The target was a pentatricopeptide repeat-containing protein from Gossypium.

Target sequence: MTMAFTPEMAINMWNHMVENHVSTLDESANELLIGLCNLGRLVEVKRFVETMLDKRISIYDSTMEKLKNPFYKKGRSFRDKYDSLSREWKAMKMS

Starting antibody Fv, numbered sequentially along each chain: VH: EVQLVESGGGLVKPGGSLKLSCTASGFTFSSYNMSWVRQTPEKRLEWVAFINKYGDASYYPDTVKGRFTISRDNAENTLYLQMSSLKSEDTAIYYCAREYDSEFDYWGLGTTLTVSS VL: DIQMTQSPSSLSASLGGRVTITCKASQDIQLELAWYQHKPGKGPRLLIHYASTLQPGIPSRFSGSGSGRDYSFSISNLEPEDVATYYCLQVYSDDSFGAGTKLELK

Backbone model:
Amino acid sequence: MTMAFTPEMAINMWNHMVENHVSTLDESANELLIGLCNLGRLVEVKRFVETMLDKRISIYDSTMEKLKNPFYKKGRSFRDKYDSLSREWKAMKMS
Amino acid sequence: EVQLVESGGGLVKPGGSLKLSCTASGFTFSSYNMSWVRQTPEKRLEWVAFINKYGDASYYPDTVKGRFTISRDNAENTLYLQMSSLKSEDTAIYYCAREYDSEFDYWGLGTTLTVSS
Amino acid sequence: DIQMTQSPSSLSASLGGRVTITCKASQDIQLELAWYQHKPGKGPRLLIHYASTLQPGIPSRFSGSGSGRDYSFSISNLEPEDVATYYCLQVYSDDSFGAGTKLELK
């Protein structure tokens, strides 16, 4: 059942998990991205995707697909950003 | 230290064409997305073109789509705006602007386009 | 398209005084709002981003606040160099500017 939580609480929990190298991080990270996206917090989603790519935390194909339309609808800057992140994500999957 | 200098403005008849240039200095031009923003005679500001830092994607509002083309030459630190099929409502001061996220953090001094019959 | 309603269109105030300018968005823009100062013959200058964060080098007498659809910009201790036109810009979706507020000193 969805808990009401602030995006700031989610970001703090996320940063703590990344800093402590929690072994189940992929599932939690992907759920957090989708939760923030559903809340419309696309600046935070962008930053989290960047962090996940930097830390080599796996982003699921289904997660990346779900981010596309919200980013594209937000405007030109976020559309360009999604395309750039998507290219980087694909490159990391193949390495 | 960041400087953006526009040039190429002038007087053009309706239906005419004009190309604007913007020369950048004081920063790594190829690391930034760039836009053109114009100020109408009524003092309203409106965004008119965007190009990403690679030069491989560009976007326009419907009011200019199909008539304006933004481009960049990263080797020459120069941004361009090719305008065609000009209308009287295109009369404005055109500013070159550096984007950081969706904000315009540095602007040039502007160059004036007048479209008059 | 997000409509930005900026008011007032012009202001006149005394040196040392305080003024407040407002922008109302047609929908929630989640703090993604910037404030610009524009003087004739120059390009606009970014003062505040993300509703309330001052750019480096901007005096603290400039401030911004707000949330949701409703945003305010204030200048305290007005100085002669503050004479300008001020604009808000939403960057939440496909940038749009407020109509501007011309500030003059009495």

All structures and outcomes here came from computed predictions of the interface, and no affinity was measured.

Round 1 combined heavy-chain Tyr59Ser + light-chain Tyr92Ile + light-chain Asp94Thr, and ranked worse than the starting design, which remained the incumbent. Heavy-chain Tyr59, in CDR-H2, had rested against target Arg76 and Arg79. In CDR-L3, Tyr92 had lain against target Lys74 and made a backbone hydrogen bond to it, while Asp94 only grazed the surface. The variant could not be placed reliably, so the cost of removing aromatic rings from beside these long basic side chains could only be inferred.

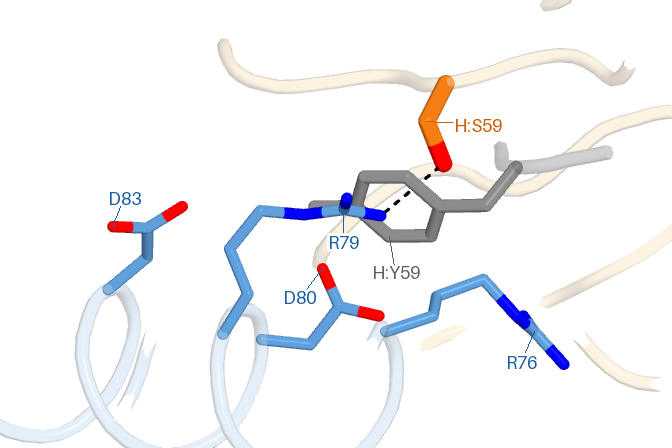
Heavy-chain Tyr59Ser, with the old side chain in gray, the new one in orange, and target Arg76, Arg79, Asp80 and Asp83 in blue. Each close-up shows one of several predicted models, with close polar atoms joined by dashes; some don't hold up in repeat predictions, and the text doesn't count them.

Round 2 tried heavy-chain Ala57Lys + heavy-chain Tyr59Glu + light-chain Val91Phe, which was predicted to improve binding and became the incumbent. In CDR-H2, Ala57 had scarcely reached target Asp80, whereas Lys57 formed a salt bridge with target Asp83. Heavy-chain Glu59 kept the packing against target Arg76 and added a salt bridge to target Arg79. Light-chain Phe91 brushed target Ser77, where valine had made no lasting contact. Matching the opposite charges along this target helix was a plausible source of the gain, although no substitution was tested alone.

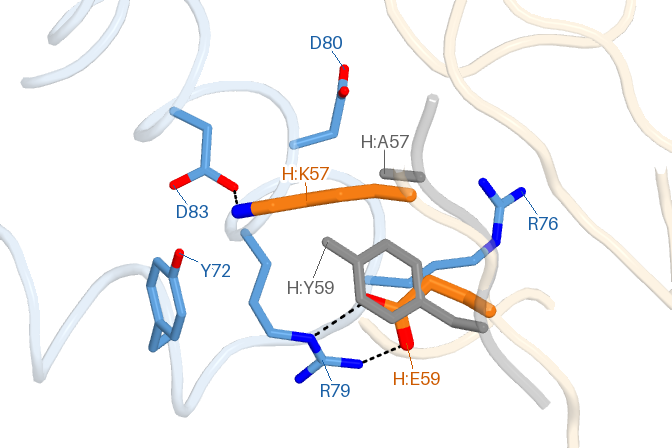
Heavy-chain Tyr59Glu + Ala57Lys beside target Tyr72, Arg76, Arg79, Asp80 and Asp83.

In round 3, light-chain Tyr92Asn + Ser93Met + Asp94Leu gave a large predicted loss and was discarded. In the incumbent's CDR-L3, Tyr92 and Ser93 had been hydrogen-bonded to target Lys74, and Asp94 to the backbone of target Arg76. Methionine and leucine lack the side-chain oxygens used for such bonds, which may have mattered, but no dependable binding geometry emerged to check this.

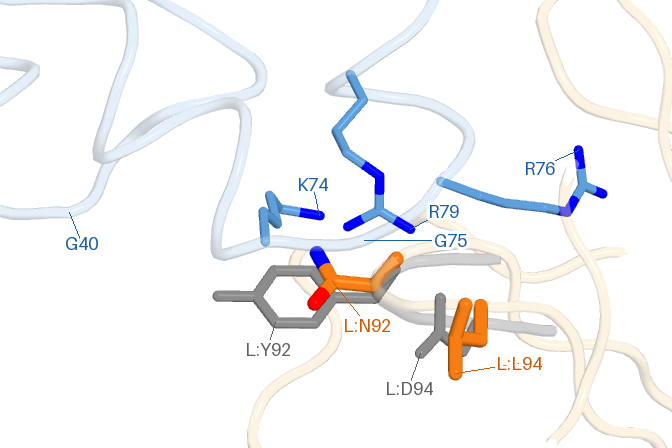
Light-chain Tyr92Asn + Asp94Leu, with the variant laid onto the earlier pose, near target Lys74, Gly75, Arg76 and Arg79.

Round 4 introduced light-chain Tyr92Met + Asp95Asn, and the modelled interaction got stronger, so both were carried forward. Light-chain Met92 only skimmed target Lys73 and Lys74, without the tyrosine's packing or backbone hydrogen bond. Light-chain Asn95 traded a salt bridge with target Arg76 for a faint contact. These local changes did not explain the gain, but the binder also shifted. Heavy-chain Asn33 and Phe50 moved from target Asp80 to target Ser77, heavy-chain Asn52 gained a hydrogen bond to target Asp80, and heavy-chain Tyr54 left target Arg87.

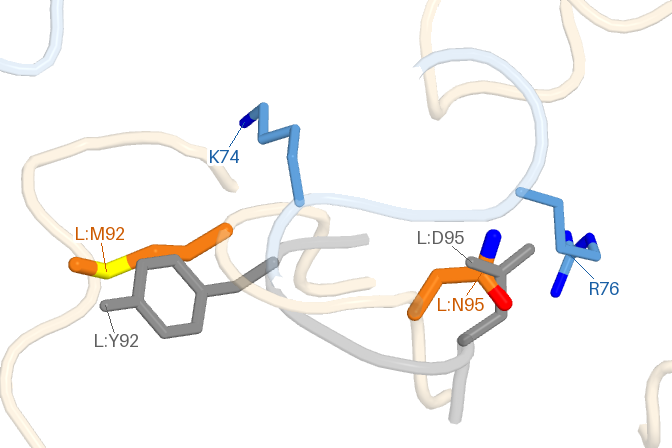
Light-chain Tyr92Met + Asp95Asn near target Lys74 and Arg76, with the old binder laid onto the new pose.

Round 5, heavy-chain Lys57Tyr + heavy-chain Asp101Glu + light-chain Asp94Asn, was strongly disfavored by the calculation and was dropped. Each replaced residue had held a salt bridge: heavy-chain Lys57 with target Asp83, light-chain Asp94 with target Arg79, and heavy-chain Asp101, in CDR-H3, with target Lys46. The last had also contacted target Ser77 and Phe78. Removing charges and lengthening the CDR-H3 acid could have upset these pairings, though the variant's position was too uncertain to tell.

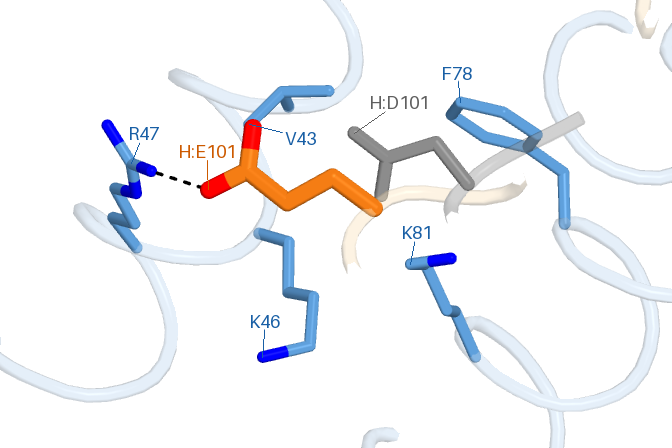
Heavy-chain Asp101Glu among target Val43, Lys46, Arg47, Phe78 and Lys81.

Round 6 made heavy-chain Asp105Glu + light-chain Ile29Thr + light-chain Glu32Ala, which ranked better and replaced the incumbent. Neither heavy-chain position 105 in CDR-H3 nor light-chain position 29 in CDR-L1 touched the target consistently, before or after. Light-chain Ala32 gave up the glutamate's salt bridge with target Lys74 and formed nothing in its place. The pose shifted again: heavy-chain Asn33 and Phe50 returned from target Ser77 to target Asp80, heavy-chain Tyr54 regained target Arg87, and heavy-chain Asn52 lost its bond to target Asp80. The benefit therefore seemed indirect, perhaps arising from how the Fv sat on the target.

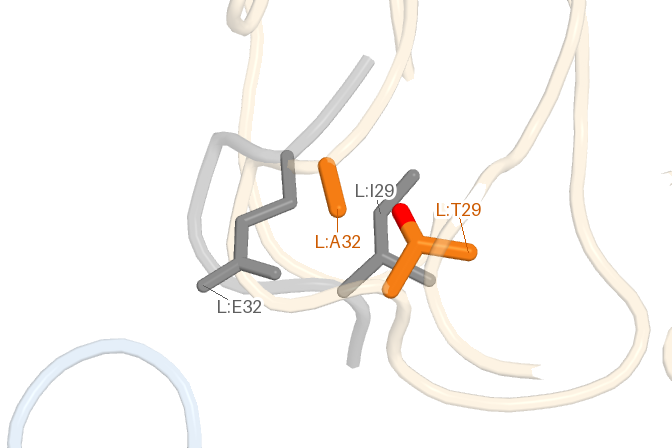
Light-chain Glu32Ala + Ile29Thr, with the old binder laid onto the new pose and no target residue near enough to draw.

Round 7 tested heavy-chain Lys57Ala + heavy-chain Glu59Tyr + light-chain Phe91Val and ranked far worse, leaving the incumbent in place. This set reversed round 2. Heavy-chain Ala57 lost the salt bridge to target Asp83. Heavy-chain Tyr59 lay against target Arg76 and Arg79 and hydrogen-bonded to target Asp83, but offered Arg79 no countercharge. Light-chain position 91 kept its backbone hydrogen bond to target Ser77, which pointed toward the CDR-H2 charges as the likelier cause. CDR-H3 also lost contacts with target Ser77 and Lys81.

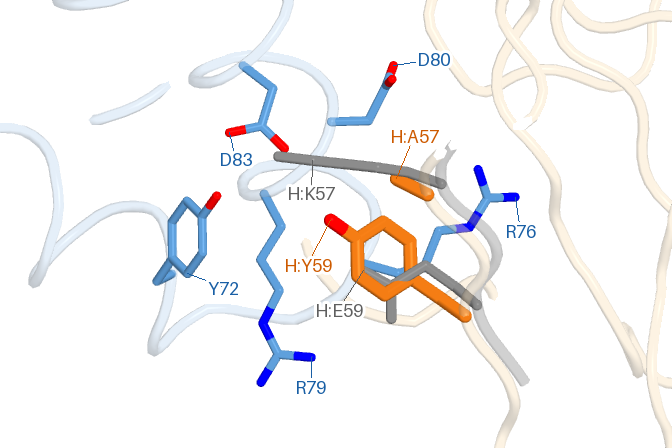
Heavy-chain Glu59Tyr + Lys57Ala beside target Tyr72, Arg76, Arg79, Asp80 and Asp83.

In round 8, heavy-chain Glu59Tyr + light-chain Ala32Glu + light-chain Asn95Pro was predicted to impair binding greatly and was not kept. Heavy-chain Tyr59 again exchanged the salt bridge with target Arg79 for packing and a hydrogen bond to target Asp83. Light-chain Pro95 leaned on target Arg76 without the asparagine's hydrogen bond. Light-chain Glu32 and Tyr50 both reached target Val43, and Tyr50 bonded to target Arg47, but these additions apparently could not offset the polar contacts lost at target Arg76 and Arg79.

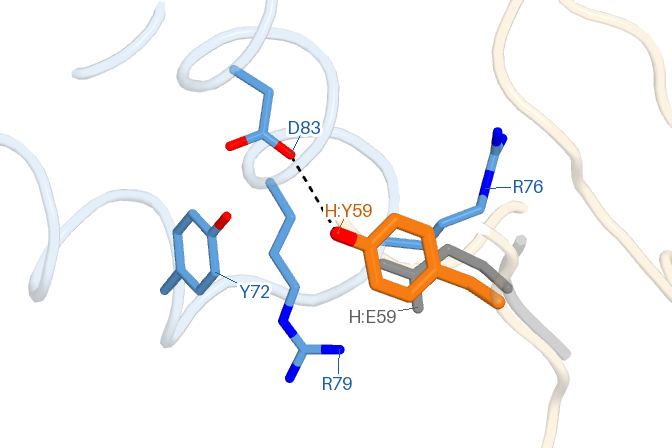
Heavy-chain Glu59Tyr with target Tyr72, Arg76, Arg79 and Asp83.

Round 9 brought heavy-chain Phe50Leu + heavy-chain Glu59Asp + light-chain Asn95Asp, and the modelled interaction got much weaker, so the incumbent stayed. The replaced residues had all met target Arg76, with heavy-chain Phe50 also covering target Asp80 and heavy-chain Glu59 pairing with target Arg79. The variant found no reliable placement. Extra negative charge near the arginines was evidently insufficient, and the flat phenyl ring or the longer reach of glutamate may have been needed.

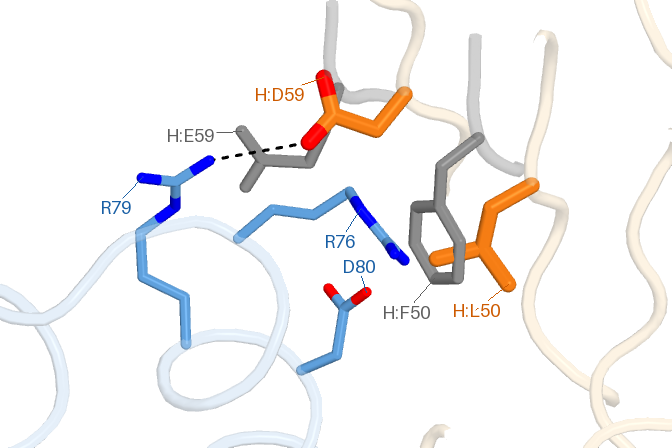
Heavy-chain Glu59Asp + Phe50Leu near target Arg76, Arg79 and Asp80.

Round 10, light-chain Phe91Tyr + Ser93Asp + Asp94Asn, produced a predicted loss and was set aside. Light-chain positions 91 and 93 kept their backbone hydrogen bonds to target Ser77, with Asp93 bonding further to that residue. Light-chain Asn94 met target Arg76 much as the aspartate had. Elsewhere, light-chain Tyr50 gained contact with target Val43, and heavy-chain Asp101 lost its backbone hydrogen bond to target Lys81. The contacts offered no clear explanation.

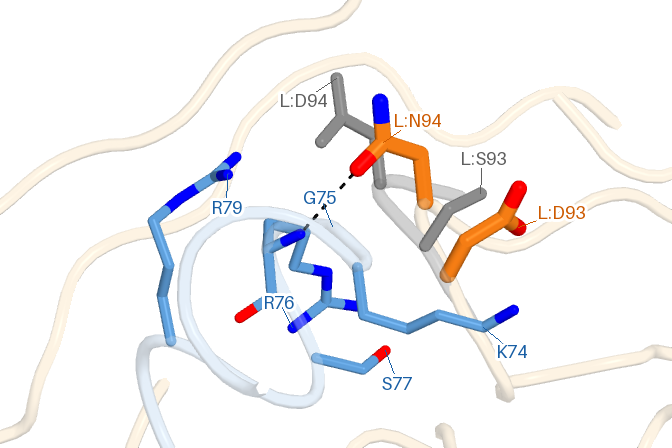
Light-chain Ser93Asp + Asp94Asn beside target Lys74, Gly75, Arg76, Ser77 and Arg79.

Round 11 combined heavy-chain Asp56Tyr + heavy-chain Glu59Leu + light-chain Ser93His and ranked far worse than the incumbent, which was retained. In CDR-H2, Asp56 and Glu59 had formed salt bridges with target Arg87 and Arg79, respectively. Light-chain Ser93 had shared a backbone-to-backbone hydrogen bond with target Ser77. The new complex was too uncertain to read, but leaving those arginines without acidic partners was a reasonable suspect.

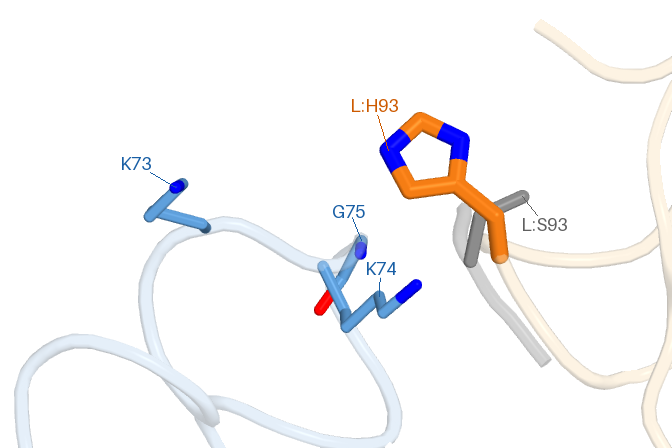
Light-chain Ser93His next to target Lys73, Lys74 and Gly75.

In round 12, heavy-chain Ser102Gly + light-chain Phe91Leu + light-chain Asp94Glu was heavily disfavored by the calculation and went no further. In CDR-H3, Ser102 had sat against target Ser77 and hydrogen-bonded to target Lys81, whereas glycine made only glancing contact. Light-chain Glu94 reached target Gly75 and formed a salt bridge with target Arg79, but gave up the aspartate's hold on target Arg76. The backbone bonds from light-chain positions 91 and 93 to target Ser77 also disappeared. This suggested that close fit around that serine was worth more than an added charge pair.

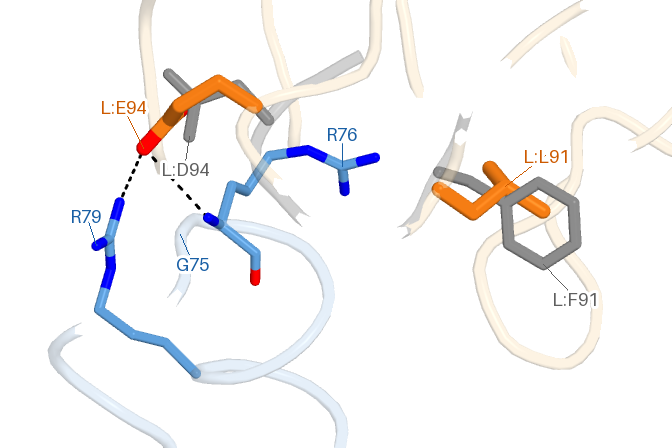
Light-chain Asp94Glu + Phe91Leu with target Gly75, Arg76 and Arg79.

Round 13 tried heavy-chain Glu59Tyr + light-chain Phe91Val + light-chain Met92Phe, which was predicted to impair binding and was not adopted. Heavy-chain Tyr59 hydrogen-bonded to target Tyr72 and Asp83 but lacked the salt bridge to target Arg79. Light-chain Val91 preserved the backbone bond to target Ser77. Light-chain Phe92 touched target Lys74 and Phe78 but missed target Val43, which the more flexible methionine had also reached. Heavy-chain Asp101 lost its salbridge partner, target Lys46, so several changes could have contributed.

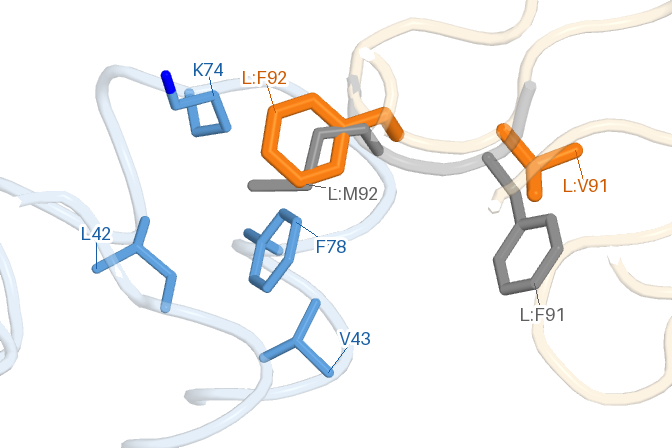
Light-chain Met92Phe + Phe91Val near target Leu42, Val43, Lys74 and Phe78.

Round 14 made heavy-chain Asn33Asp + heavy-chain Asp101Trp + light-chain Gln30Ala, a large predicted loss that left the incumbent unchanged. In a shifted pose, Asp33 of CDR-H1 paired with target Lys81 but sat close to the like charge of target Asp80, the asparagine's former hydrogen-bond partner. Heavy-chain Trp101 spread over target Val43, Lys46, Phe71, Phe78 and Lys81, sacrificing the salt bridges to those lysines. Light-chain Ala30 lost the glutamine's hydrogen bonds to the backbone of target Gly40, Leu42 and Val43. Broad hydrophobic contact appeared to be a poor exchange for these polar interactions.

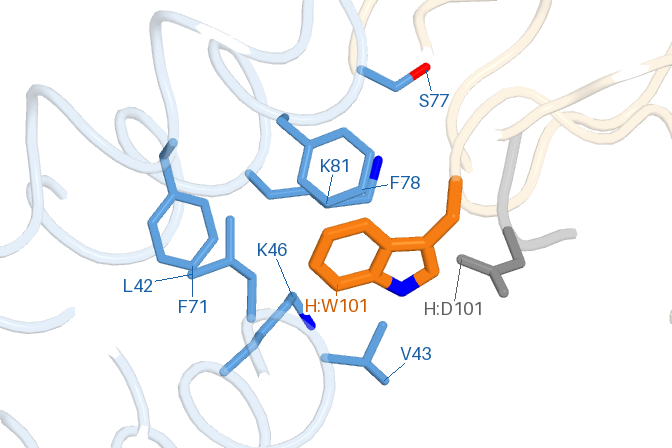
Heavy-chain Asp101Trp among target Val43, Lys46, Phe71, Phe78 and Lys81, with the old binder laid onto the new pose.

With heavy-chain Glu59Pro + heavy-chain Ser102Leu + light-chain Tyr50Leu in round 15, the modelled interaction got much weaker and the incumbent stood. Proline removed the acid facing target Arg79, and heavy-chain Leu102 put nonpolar bulk where serine had fitted against target Ser77 and Lys81. Light-chain Tyr50, in CDR-L2, had only brushed the target. The heavy-chain substitutions thus seemed the likelier causes, but no trustworthy pose was available to support this.

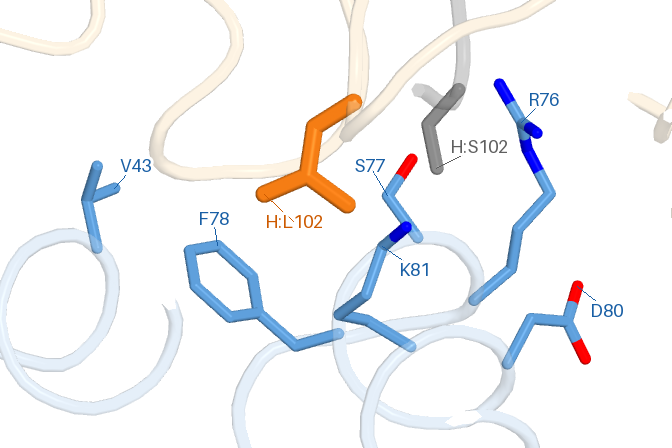
Heavy-chain Ser102Leu near target Arg76, Ser77, Phe78, Asp80 and Lys81.

The best design overall was the incumbent from round 6. It carried heavy-chain Ala57Lys + Tyr59Glu + Asp105Glu and light-chain Ile29Thr + Glu32Ala + Val91Phe + Tyr92Met + Asp95Asn. It ranked far better than the start, and its interface was predicted with moderate confidence.

Final sequence: VH: EVQLVESGGGLVKPGGSLKLSCTASGFTFSSYNMSWVRQTPEKRLEWVAFINKYGDKSEYPDTVKGRFTISRDNAENTLYLQMSSLKSEDTAIYYCAREYDSEFEYWGLGTTLTVSS VL: DIQMTQSPSSLSASLGGRVTITCKASQDTQLALAWYQHKPGKGPRLLIHYASTLQPGIPSRFSGSGSGRDYSFSISNLEPEDVATYYCLQFMSDNSFGAGTKLELK

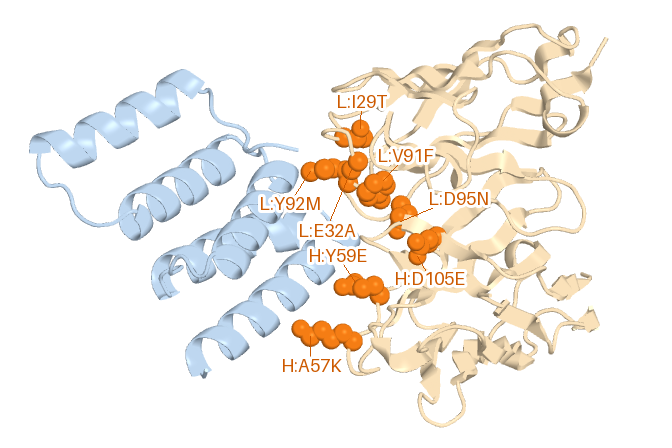
The whole final complex, with the target in pale blue, the binder in pale orange and the side chains that differ from the start as orange spheres.

The predictions favored a binder that matched the mixed charges along the target helix from Arg76 to Arg87, although every round changed several residues and single-position preferences remained inferences. In CDR-H2, that meant Glu59 facing target Arg79, Lys57 facing target Asp83, and Asp56 facing target Arg87. Every set that replaced heavy-chain Glu59 ranked worse, even the one with aspartate. Target Arg76 was enclosed by the aromatic heavy-chain Trp47 and Phe50, the acidic heavy-chain Glu99, and the hydrogen-bonding light-chain Asp94 and Asn95.

The calculation also favored short polar side chains nearby: heavy-chain Asp101 for target Lys46 and Lys81, heavy-chain Ser102 against target Ser77, and neutral heavy-chain Asn33 beside target Asp80. On the light chain, the preferred design used the amide of Gln30 on the target backbone around Gly40 to Val43, flexible Met92 against target Val43, Lys74 and Phe78, and the CDR-L3 backbone at target Ser77.

The predictions disfavored sets that removed the heavy-chain salt bridges, placed an acid beside target Asp80, replaced light-chain Asp94 or loosened the fit around target Ser77. Not every charge pair needed keeping, since those of light-chain Glu32 and Asp95 were both given up in predicted gains.